# Editing a nanobody against a HicA-related toxin-antitoxin protein

The target is a HicA-related toxin-antitoxin protein from Hyphomicrobiales.

Target sequence: MPLPGEDAGAPVPMSSKRLEKMRTNPRNDWTIEDIVKVCRDLGMNCHRPSSGSHYTVSSGFLVGALTVPYKRPIKPVYIRQLVSLADAHVRASSGGAGE

Starting nanobody, numbered sequentially along the chain: QVQLVESGGGLVQPGGSLRLSCAASGSTFGIYITGWYRQAPGKQRELVAHISTRGIIRYADSVKGRFTISRDNAKNTVYLQMNSLKPEDTAVYYCNEKVYTLSVGPPPSLEVYESWGQGTQVTVSS

Computed backbone of the complex, before any changes:
């Protein structure tokens, strides 16, 4: 998904309230739909395989990807990994503001 | 180690155009971000535009609609086409390349590898 900076009038938030809730409570009853919403809010890729039991989450700005089993509830380890990936994505996409 | 060579700077009248080039060597895999930053005297360096190897682009608000960043993968070169130049665009323009690598193991770690070019002067003046 492209960053919204060159798209007139359609901002993509560089933060997500859902991500912040995940950060503070990774043991909550999170679902794959919650992860998809976070990816949409932040402009990350979330790919559903044609077969298999997992989603791949990645960023157009990072080397590295997260593989998340989609069985509910999503285990806390994957929620913490998503938060780390999302933080890295936001940092990389900003180009190190203030440099 | 990535080495960056910039070209295309110069003196131009307001309303004019310049095209900056950043040729990179040593980049071989993955996702990396090549960008243009600028710094005017007495000011902080600021992002102008960047592009990832996957084609994901970001522009500073001050240059949207006037500047275009692009990548030629065959030449491993990133371009900044600067149109409708204004005196406030006067600065030294630097090419930068970053690789952000996330390991999600315990604990998660983020590594950033970064290279800068020497800079090229752009002067917009009557």
């Amino acid at each position: 998904m492209p960053l919204p900076g060159e798209d007139a009038g359609a901002p993509v938030p560089m933060s997500s309230k859902r991500l912040e809730k995940m950060r503070t409570n990774p043991r909550n009853d999170w679902t794959i739909e919650d992860i998809v919403k976070v990816c949409r809010d932040l402009g990350m890729n979330c790919h559903r395989p044609s077969s298999g039991s997992h989603y791949t989450v990645s960023s157009g700005f990072l080397v590295g990807a997260l593989t998340v089993p989609y069985k509910r509830p999503i285990k806390p380890v994957y929620i913490r990994q998503l938060v780390s990936l999302a933080d890295a994505h936001v940092r990389a996409s900003s180009g190190g503001a203030g440099e | 180690q990535v080495q960056l060579v910039e070209s295309g700077g110069g003196l131009v009248q307001p309303g004019g155009s310049l095209r900056l080039s950043c040729a990179a060597s040593g980049s071989t895999f993955g996702i990396y971000i090549t960008g243009w930053y600028r710094q005017a005297p007495g000011k902080q360096r600021e992002l102008v535009a960047h592009i990832s190897t996957r084609g994901i682009i970001r522009y500073a608000d001050s240059v949207k609609g006037r500047f275009t960043i692009s990548r030629d993968n065959a030449k491993n070169t990133v371009y900044l086409q600067m149109n409708s130049l204004k005196p406030e665009d006067t600065a030294v323009y630097y090419c930068n390349e970053k690789v952000y690598t996330l390991s999600v193991g315990p604990p998660p770690s983020l590594e950033v590898y970064e290279s800068w070019g020497q800079g090229t002067q752009v002067t917009v003046s009557s």

All structures and binding outcomes here are computed predictions, not measurements.

Round 1. L110P, in the binder's CDR3, is predicted to impair binding. Leu110 rests against Ala88 and Arg91 on a target helix, while the proline variant cannot be placed reliably. Proline's short reach and rigid backbone may both be at fault. The starting design remains the current lead.

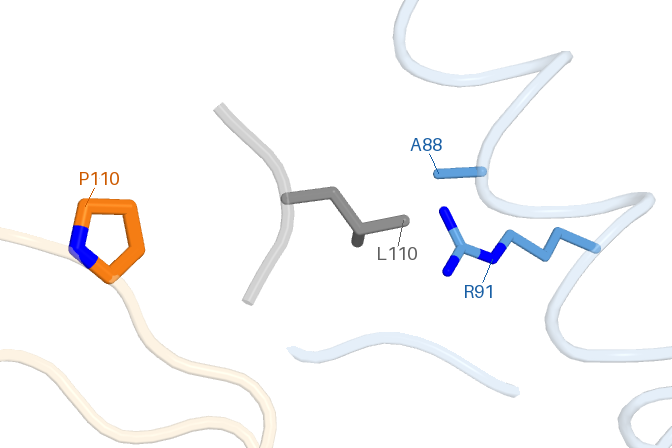
L110P near target Ala88 and Arg91, with the variant laid onto the earlier pose, the old side chain gray, the new one orange and the target's residues blue. These views use one predicted model apiece and draw its polar contacts as dashes; only those that persist from model to model count as bonds in the text.

Round 2. With I31N in CDR1, predicted affinity is lower. Ile31 lies against the target's Phe61 and Leu62, two hydrophobic loop residues. Polar asparagine may cover them less well in this design, though its position is too uncertain to tell. The edit is dropped.

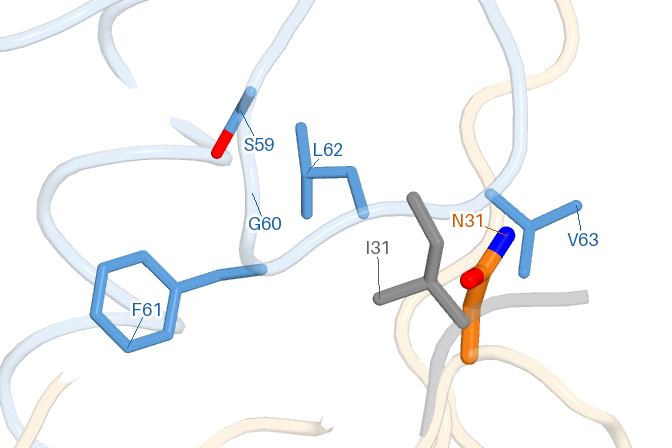
I31N beside the target loop from Ser59 to Val63.

Round 3. I57T, in CDR2, is predicted to be harmful and is set aside. Ile57 only grazes the target's Glu6, and the threonine variant has no dependable modelled arrangement. So faint a contact does not explain the loss.

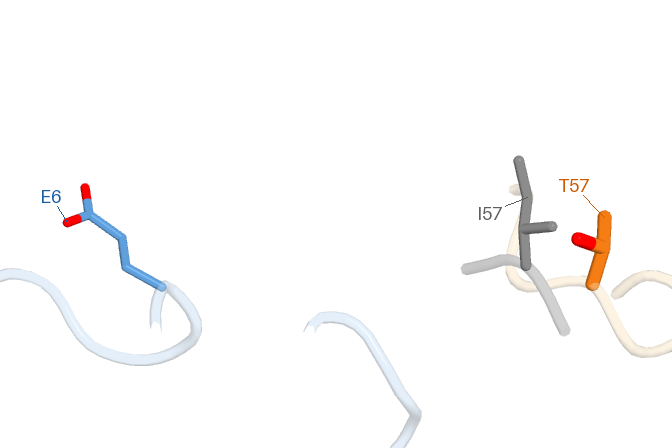
I57T near target Glu6.

Round 4. The CDR2 variant R54K is predicted to bind more weakly. Arg54 makes only glancing contact with the target's Gly60, and lysine keeps the positive charge. With no trustworthy structure for the variant, the cause is unclear. Arginine stays.

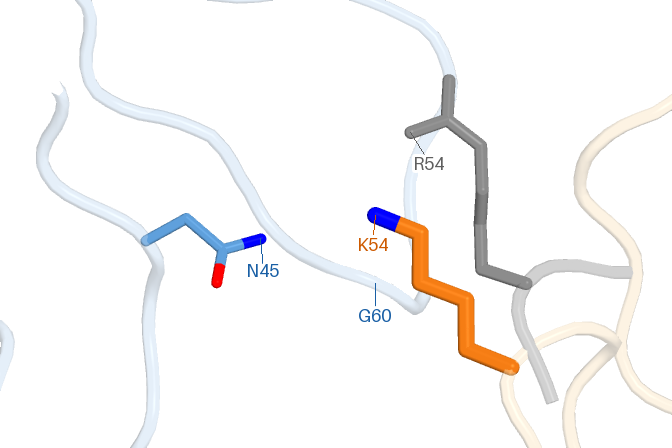
R54K with target Asn45 and Gly60.

Round 5. I56L, also in CDR2, leaves predicted affinity about the same. Ile56 touches the target's Phe61, whereas leucine touches Gly60 as well, and the binder's Arg58 gains contact with target Ser94. Either hydrophobic isomer seems to fit, and the current lead is unchanged.

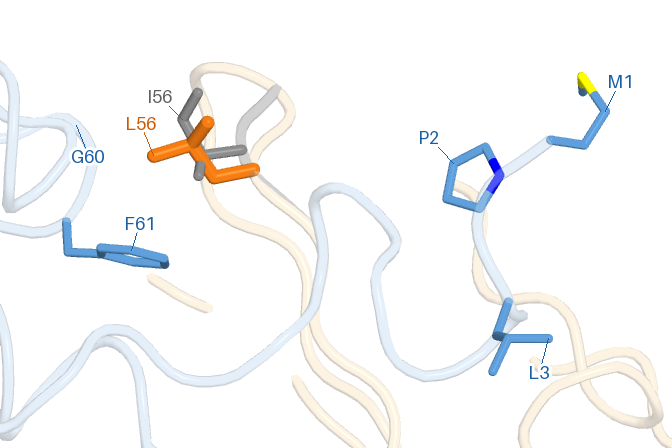
I56L with target Gly60, Phe61 and Met1 to Leu3.

Round 6. L102F, in CDR3, is predicted to improve binding. Leu102 forms a backbone-to-backbone hydrogen bond with the target's Val63 and leans on Leu85. Phenylalanine keeps both contacts and extends to Ser84 and Ala88. Its broader coverage of the helix probably outweighs a lost hydrogen bond between the binder's Val104 backbone and target Gln81. This variant becomes the current lead.

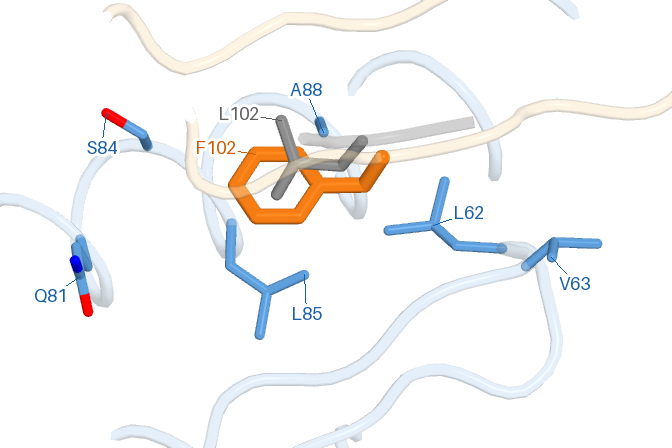
L102F with target Val63, Ser84, Leu85 and Ala88.

Round 7. Predicted affinity is far lower with Y100R in CDR3. Tyr100 sits against the target's Leu62 and Ala92, pairs its backbone with Val63 and hydrogen-bonds to the backbone of Gly96. The arginine variant has no reliable placement. A flexible, charged chain is probably a poor substitute for a ring on this nonpolar surface, and tyrosine is retained.

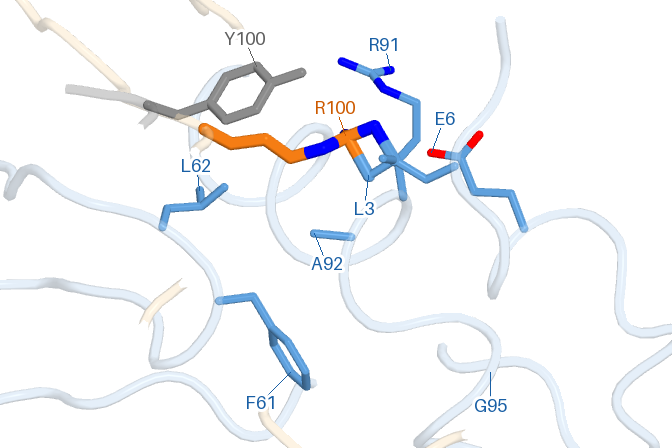
Y100R among target residues including Leu62, Arg91 and Ala92.

Round 8. F102V, in CDR3, is predicted to impair binding severely. Phe102 spans the target's Ser84, Leu85 and Ala88 while its backbone bonds to Val63. The valine complex cannot be modelled with confidence, but so short a side chain probably cannot bridge loop and helix. The edit is discarded.

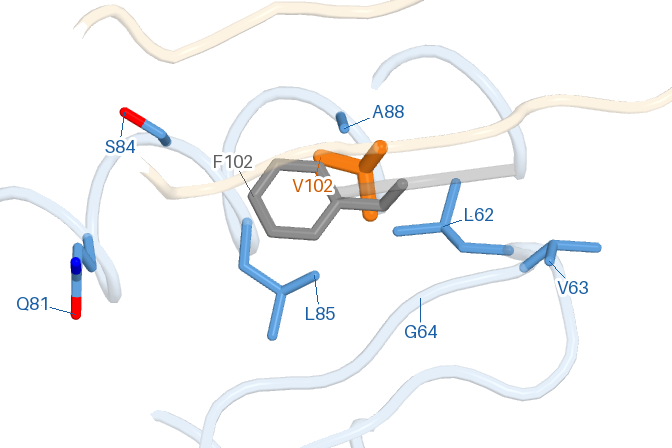
F102V with target Val63, Ser84, Leu85 and Ala88.

Round 9. The CDR2 variant G55L is predicted to bind much more tightly. Neither glycine nor leucine holds a steady contact with the target here. Elsewhere, the binder's Ile31 gains contact with target Phe61, and Ile33 with Ala92, while Lys98 loses a hydrogen bond to the Gly95 backbone and Phe102 leaves Ala88. These exchanges hardly explain so large a gain, although replacing flexible glycine may steady the loop. Leu55 joins Phe102 in the current lead.

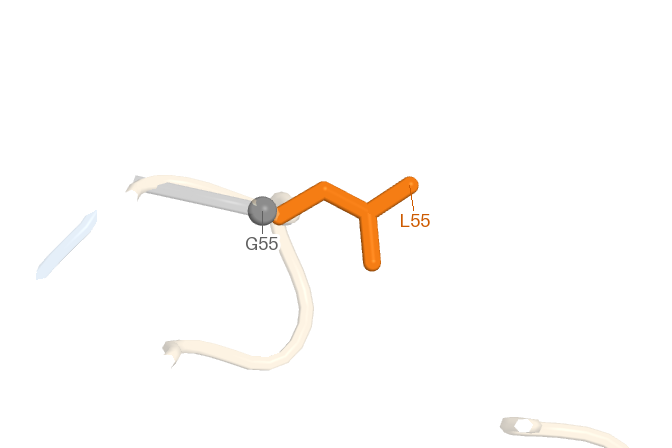
G55L, with no target residue close enough to be drawn.

Round 10. H50K, in CDR2, is predicted to be harmful. His50 contacts the target's Phe61 and Ser93 and hydrogen-bonds to the Ser93 backbone. Lysine keeps that bond, adds one to the Ser94 backbone and touches Gly95, but gives up Phe61. The binder's Ser52 also loses Phe61, Arg54 loses Gly60, and Tyr37 loses its bond to the Gly95 backbone. The extra hydrogen bond apparently cannot repay the looser hold on the target loop, so histidine stays.

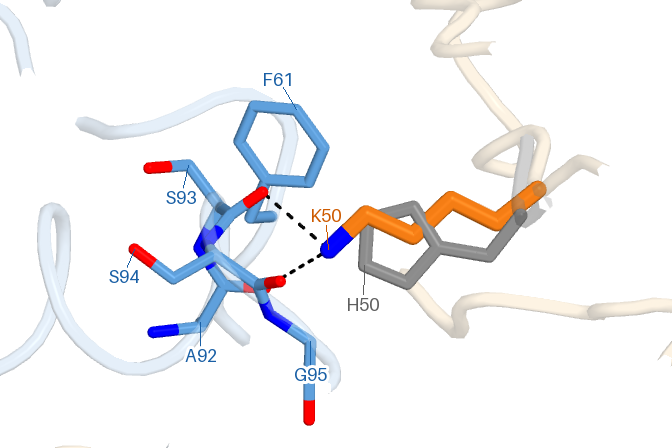
H50K with target Phe61 and Ala92 to Gly95.

Round 11. With V99F in CDR3, the binder is predicted to bind more weakly. Val99 just brushes the target's Val63, and phenylalanine makes fuller contact. However, the binder's Tyr100 loses target Arg91 and Thr101 loses Val63. The ring may unsettle its neighbours, despite added contacts from Ile31 and Phe102. The edit is not kept.

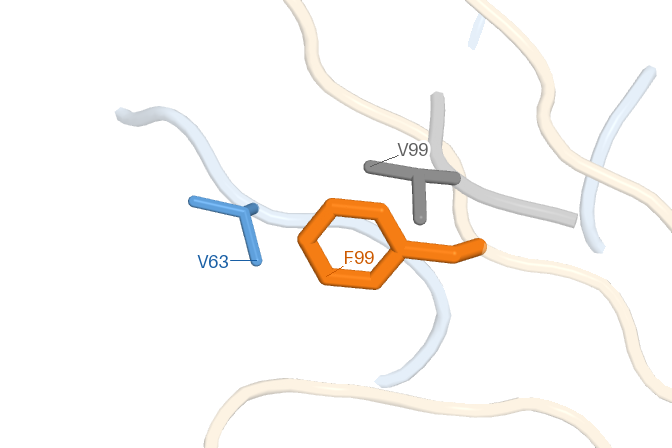
V99F beside target Val63.

Round 12. S52D, in CDR2, is predicted to impair binding greatly. Ser52 hydrogen-bonds to the backbone of target Gly60 and rests on Phe61. Aspartate does neither and merely skims Ser93. The binder shifts, with Ile31 losing target Leu62 and Ile33 losing Phe61 and Ala92. A carboxylate probably cannot replace the hydroxyl as a hydrogen-bond donor, and serine is retained.

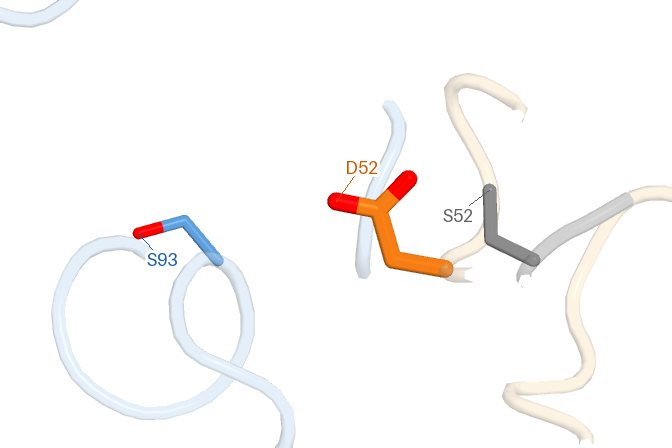
S52D near target Ser93, with the old binder laid onto the new pose.

Round 13. F102L restores the original CDR3 residue, and predicted affinity is far lower. Leucine keeps the backbone bond to target Val63 and touches Leu85 and Ala88, but lacks phenylalanine's contact with Ser84. The binder moves, and its Val104 loses target Leu66. As in rounds 6 and 8, the larger ring appears to seat CDR3 better. Phe102 stays.

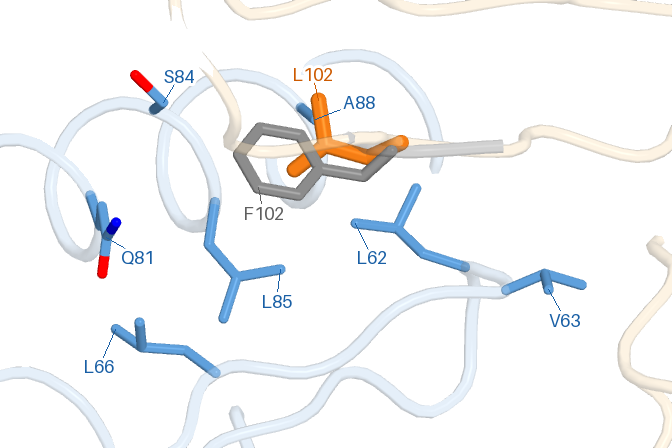
F102L with target Val63, Leu66, Ser84, Leu85 and Ala88.

Round 14. I56L, tried again in CDR2, is predicted to be helpful. Ile56 now contacts the target's Gly60 and Phe61, and leucine adds Val12 from the N-terminal stretch. That hydrophobic contact, absent in round 5, may account for the different result now that the binder carries Leu55 and Phe102. Leu56 enters the current lead.

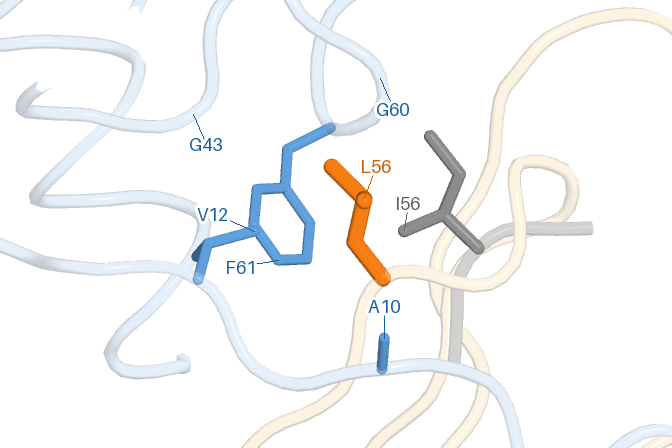
I56L with target Val12, Gly60 and Phe61.

Round 15. The CDR3 variant L110R is predicted to bind much more weakly. Both side chains touch the target's Ala88, and the only contact lost is between the binder's Thr101 and target Val63, which explains little of the drop. A positive charge may be unwelcome beside nonpolar Ala88 and the nearby Arg91. Leucine is kept.

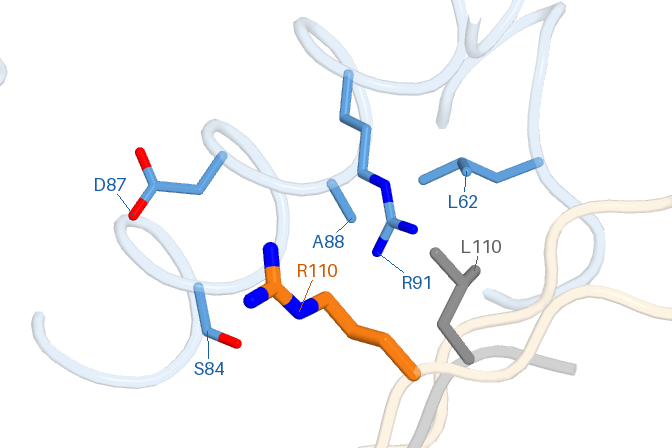
L110R with target Asp87, Ala88 and Arg91.

Round 16. S52D, repeated in CDR2 of the current lead, is predicted to be very harmful. Aspartate stays against target Phe61 but loses serine's bond to the Gly60 backbone, which the binder's Thr53 now bonds to instead. As the binder shifts, Tyr37 and His50 lose their hydrogen bonds to the backbones of target Gly95 and Ser93. Both attempts suggest that this site needs a small, neutral donor, and the edit is dropped.

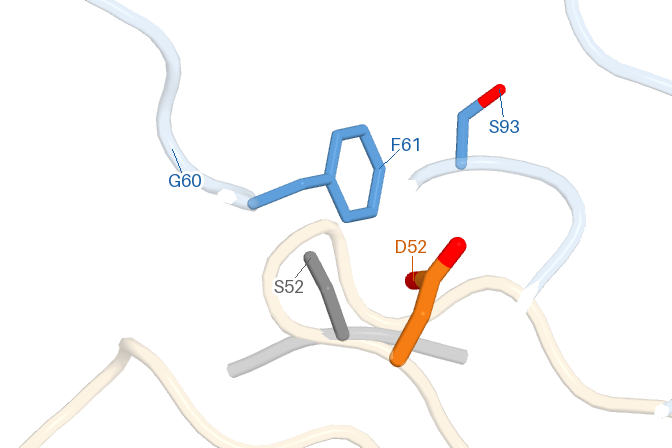
S52D with target Gly60, Phe61 and Ser93.

Round 17. With L56F in CDR2, predicted affinity is much lower. Leu56 nestles among the target's Val12, Gly60 and Phe61, whereas phenylalanine keeps only Phe61 and the binder changes position. A space that accepts isoleucine and leucine is probably too tight for a rigid ring. Leu56 remains.

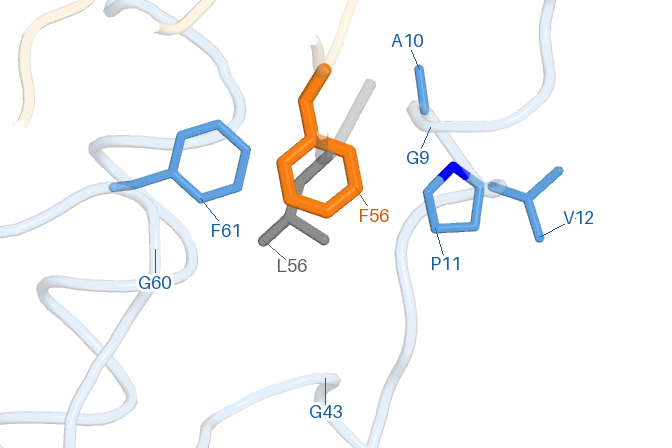
L56F with target Val12, Gly60 and Phe61.

Round 18. T101D, in CDR3, is predicted to be harmless, with no clear gain. Thr101 lies against the target's Val63, and aspartate hardly reaches it, suggesting that this side-chain contact contributes little. The current lead keeps threonine.

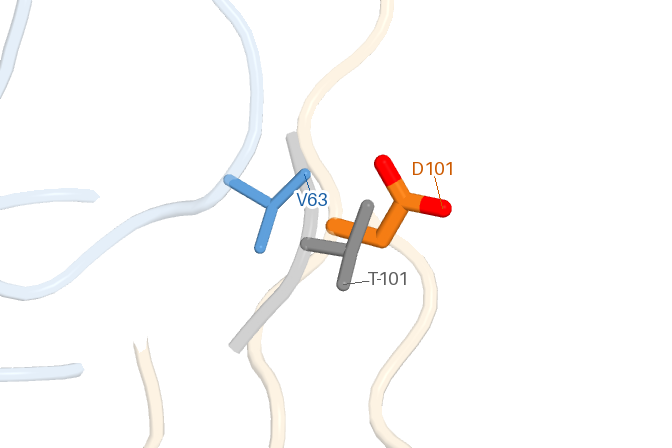
T101D beside target Val63.

Round 19. I31N, revisited in CDR1, leaves predicted affinity essentially unchanged. Isoleucine contacts the target's Phe61 and Leu62. Asparagine gives up Phe61, but touches Gly60 and Leu62 and hydrogen-bonds to the backbones of Ser59 and Leu62. These bonds may offset the lost nonpolar contact in this design, a balance not reached in round 2. The edit is not carried forward.

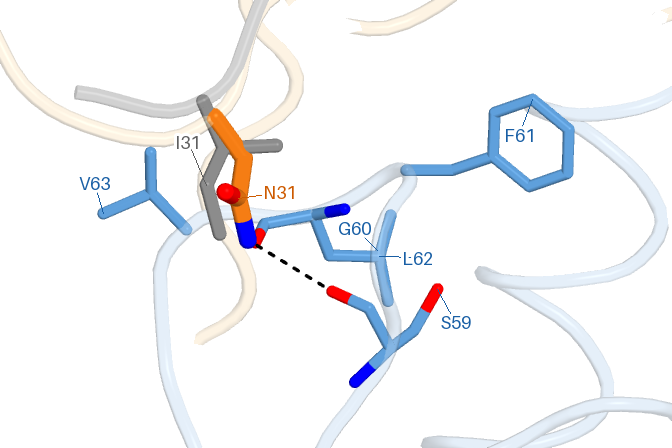
I31N with target Ser59, Gly60, Phe61 and Leu62.

The best design overall carries G55L, I56L and L102F, and is predicted to bind far more tightly than the starting nanobody.

Final sequence: QVQLVESGGGLVQPGGSLRLSCAASGSTFGIYITGWYRQAPGKQRELVAHISTRLLIRYADSVKGRFTISRDNAKNTVYLQMNSLKPEDTAVYYCNEKVYTFSVGPPPSLEVYESWGQGTQVTVSS

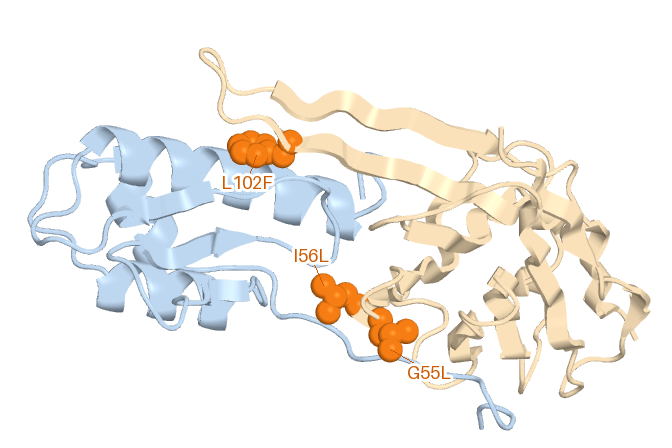
The final complex, with the target pale blue, the binder pale orange and the side chains that differ from the start as orange spheres.

In the confidently modelled final complex, the binder grips the target's Gly60 to Val63 loop and the helix from Gln81 to Ser94. The target's N-terminal stretch also lies along CDR2 and the framework. There the binder's Leu55 touches Asp7, Leu55 and Ile57 form backbone hydrogen bonds with Ala10, and Arg19 makes a salt bridge with Glu6.

In CDR3, the predictions favor aromatic rings at binder positions 100 and 102, whose backbones pair with target Val63. Tyrosine at 100 covers Leu62 and Ala92, and phenylalanine at 102 covers Ser84, Leu85 and Ala88. Leucine is preferred at 110, against Ala88. Around target Gly60 and Phe61, they favor histidine at 50, a small hydrogen-bonding serine at 52 and leucine at 56. Leucine at 55 brings a large predicted gain, though its mechanism is uncertain.

The predictions argue against aspartate at 52, lysine at 50 or 54, threonine at 57, arginine at 100, proline or arginine at 110, and smaller aliphatic residues at 102. Added bulk is no general remedy, since phenylalanine lowers predicted affinity at both 56 and 99. Position 101 tolerates aspartate, while position 31 accepts asparagine only in the later design, so an edit is best judged in the binder that will carry it.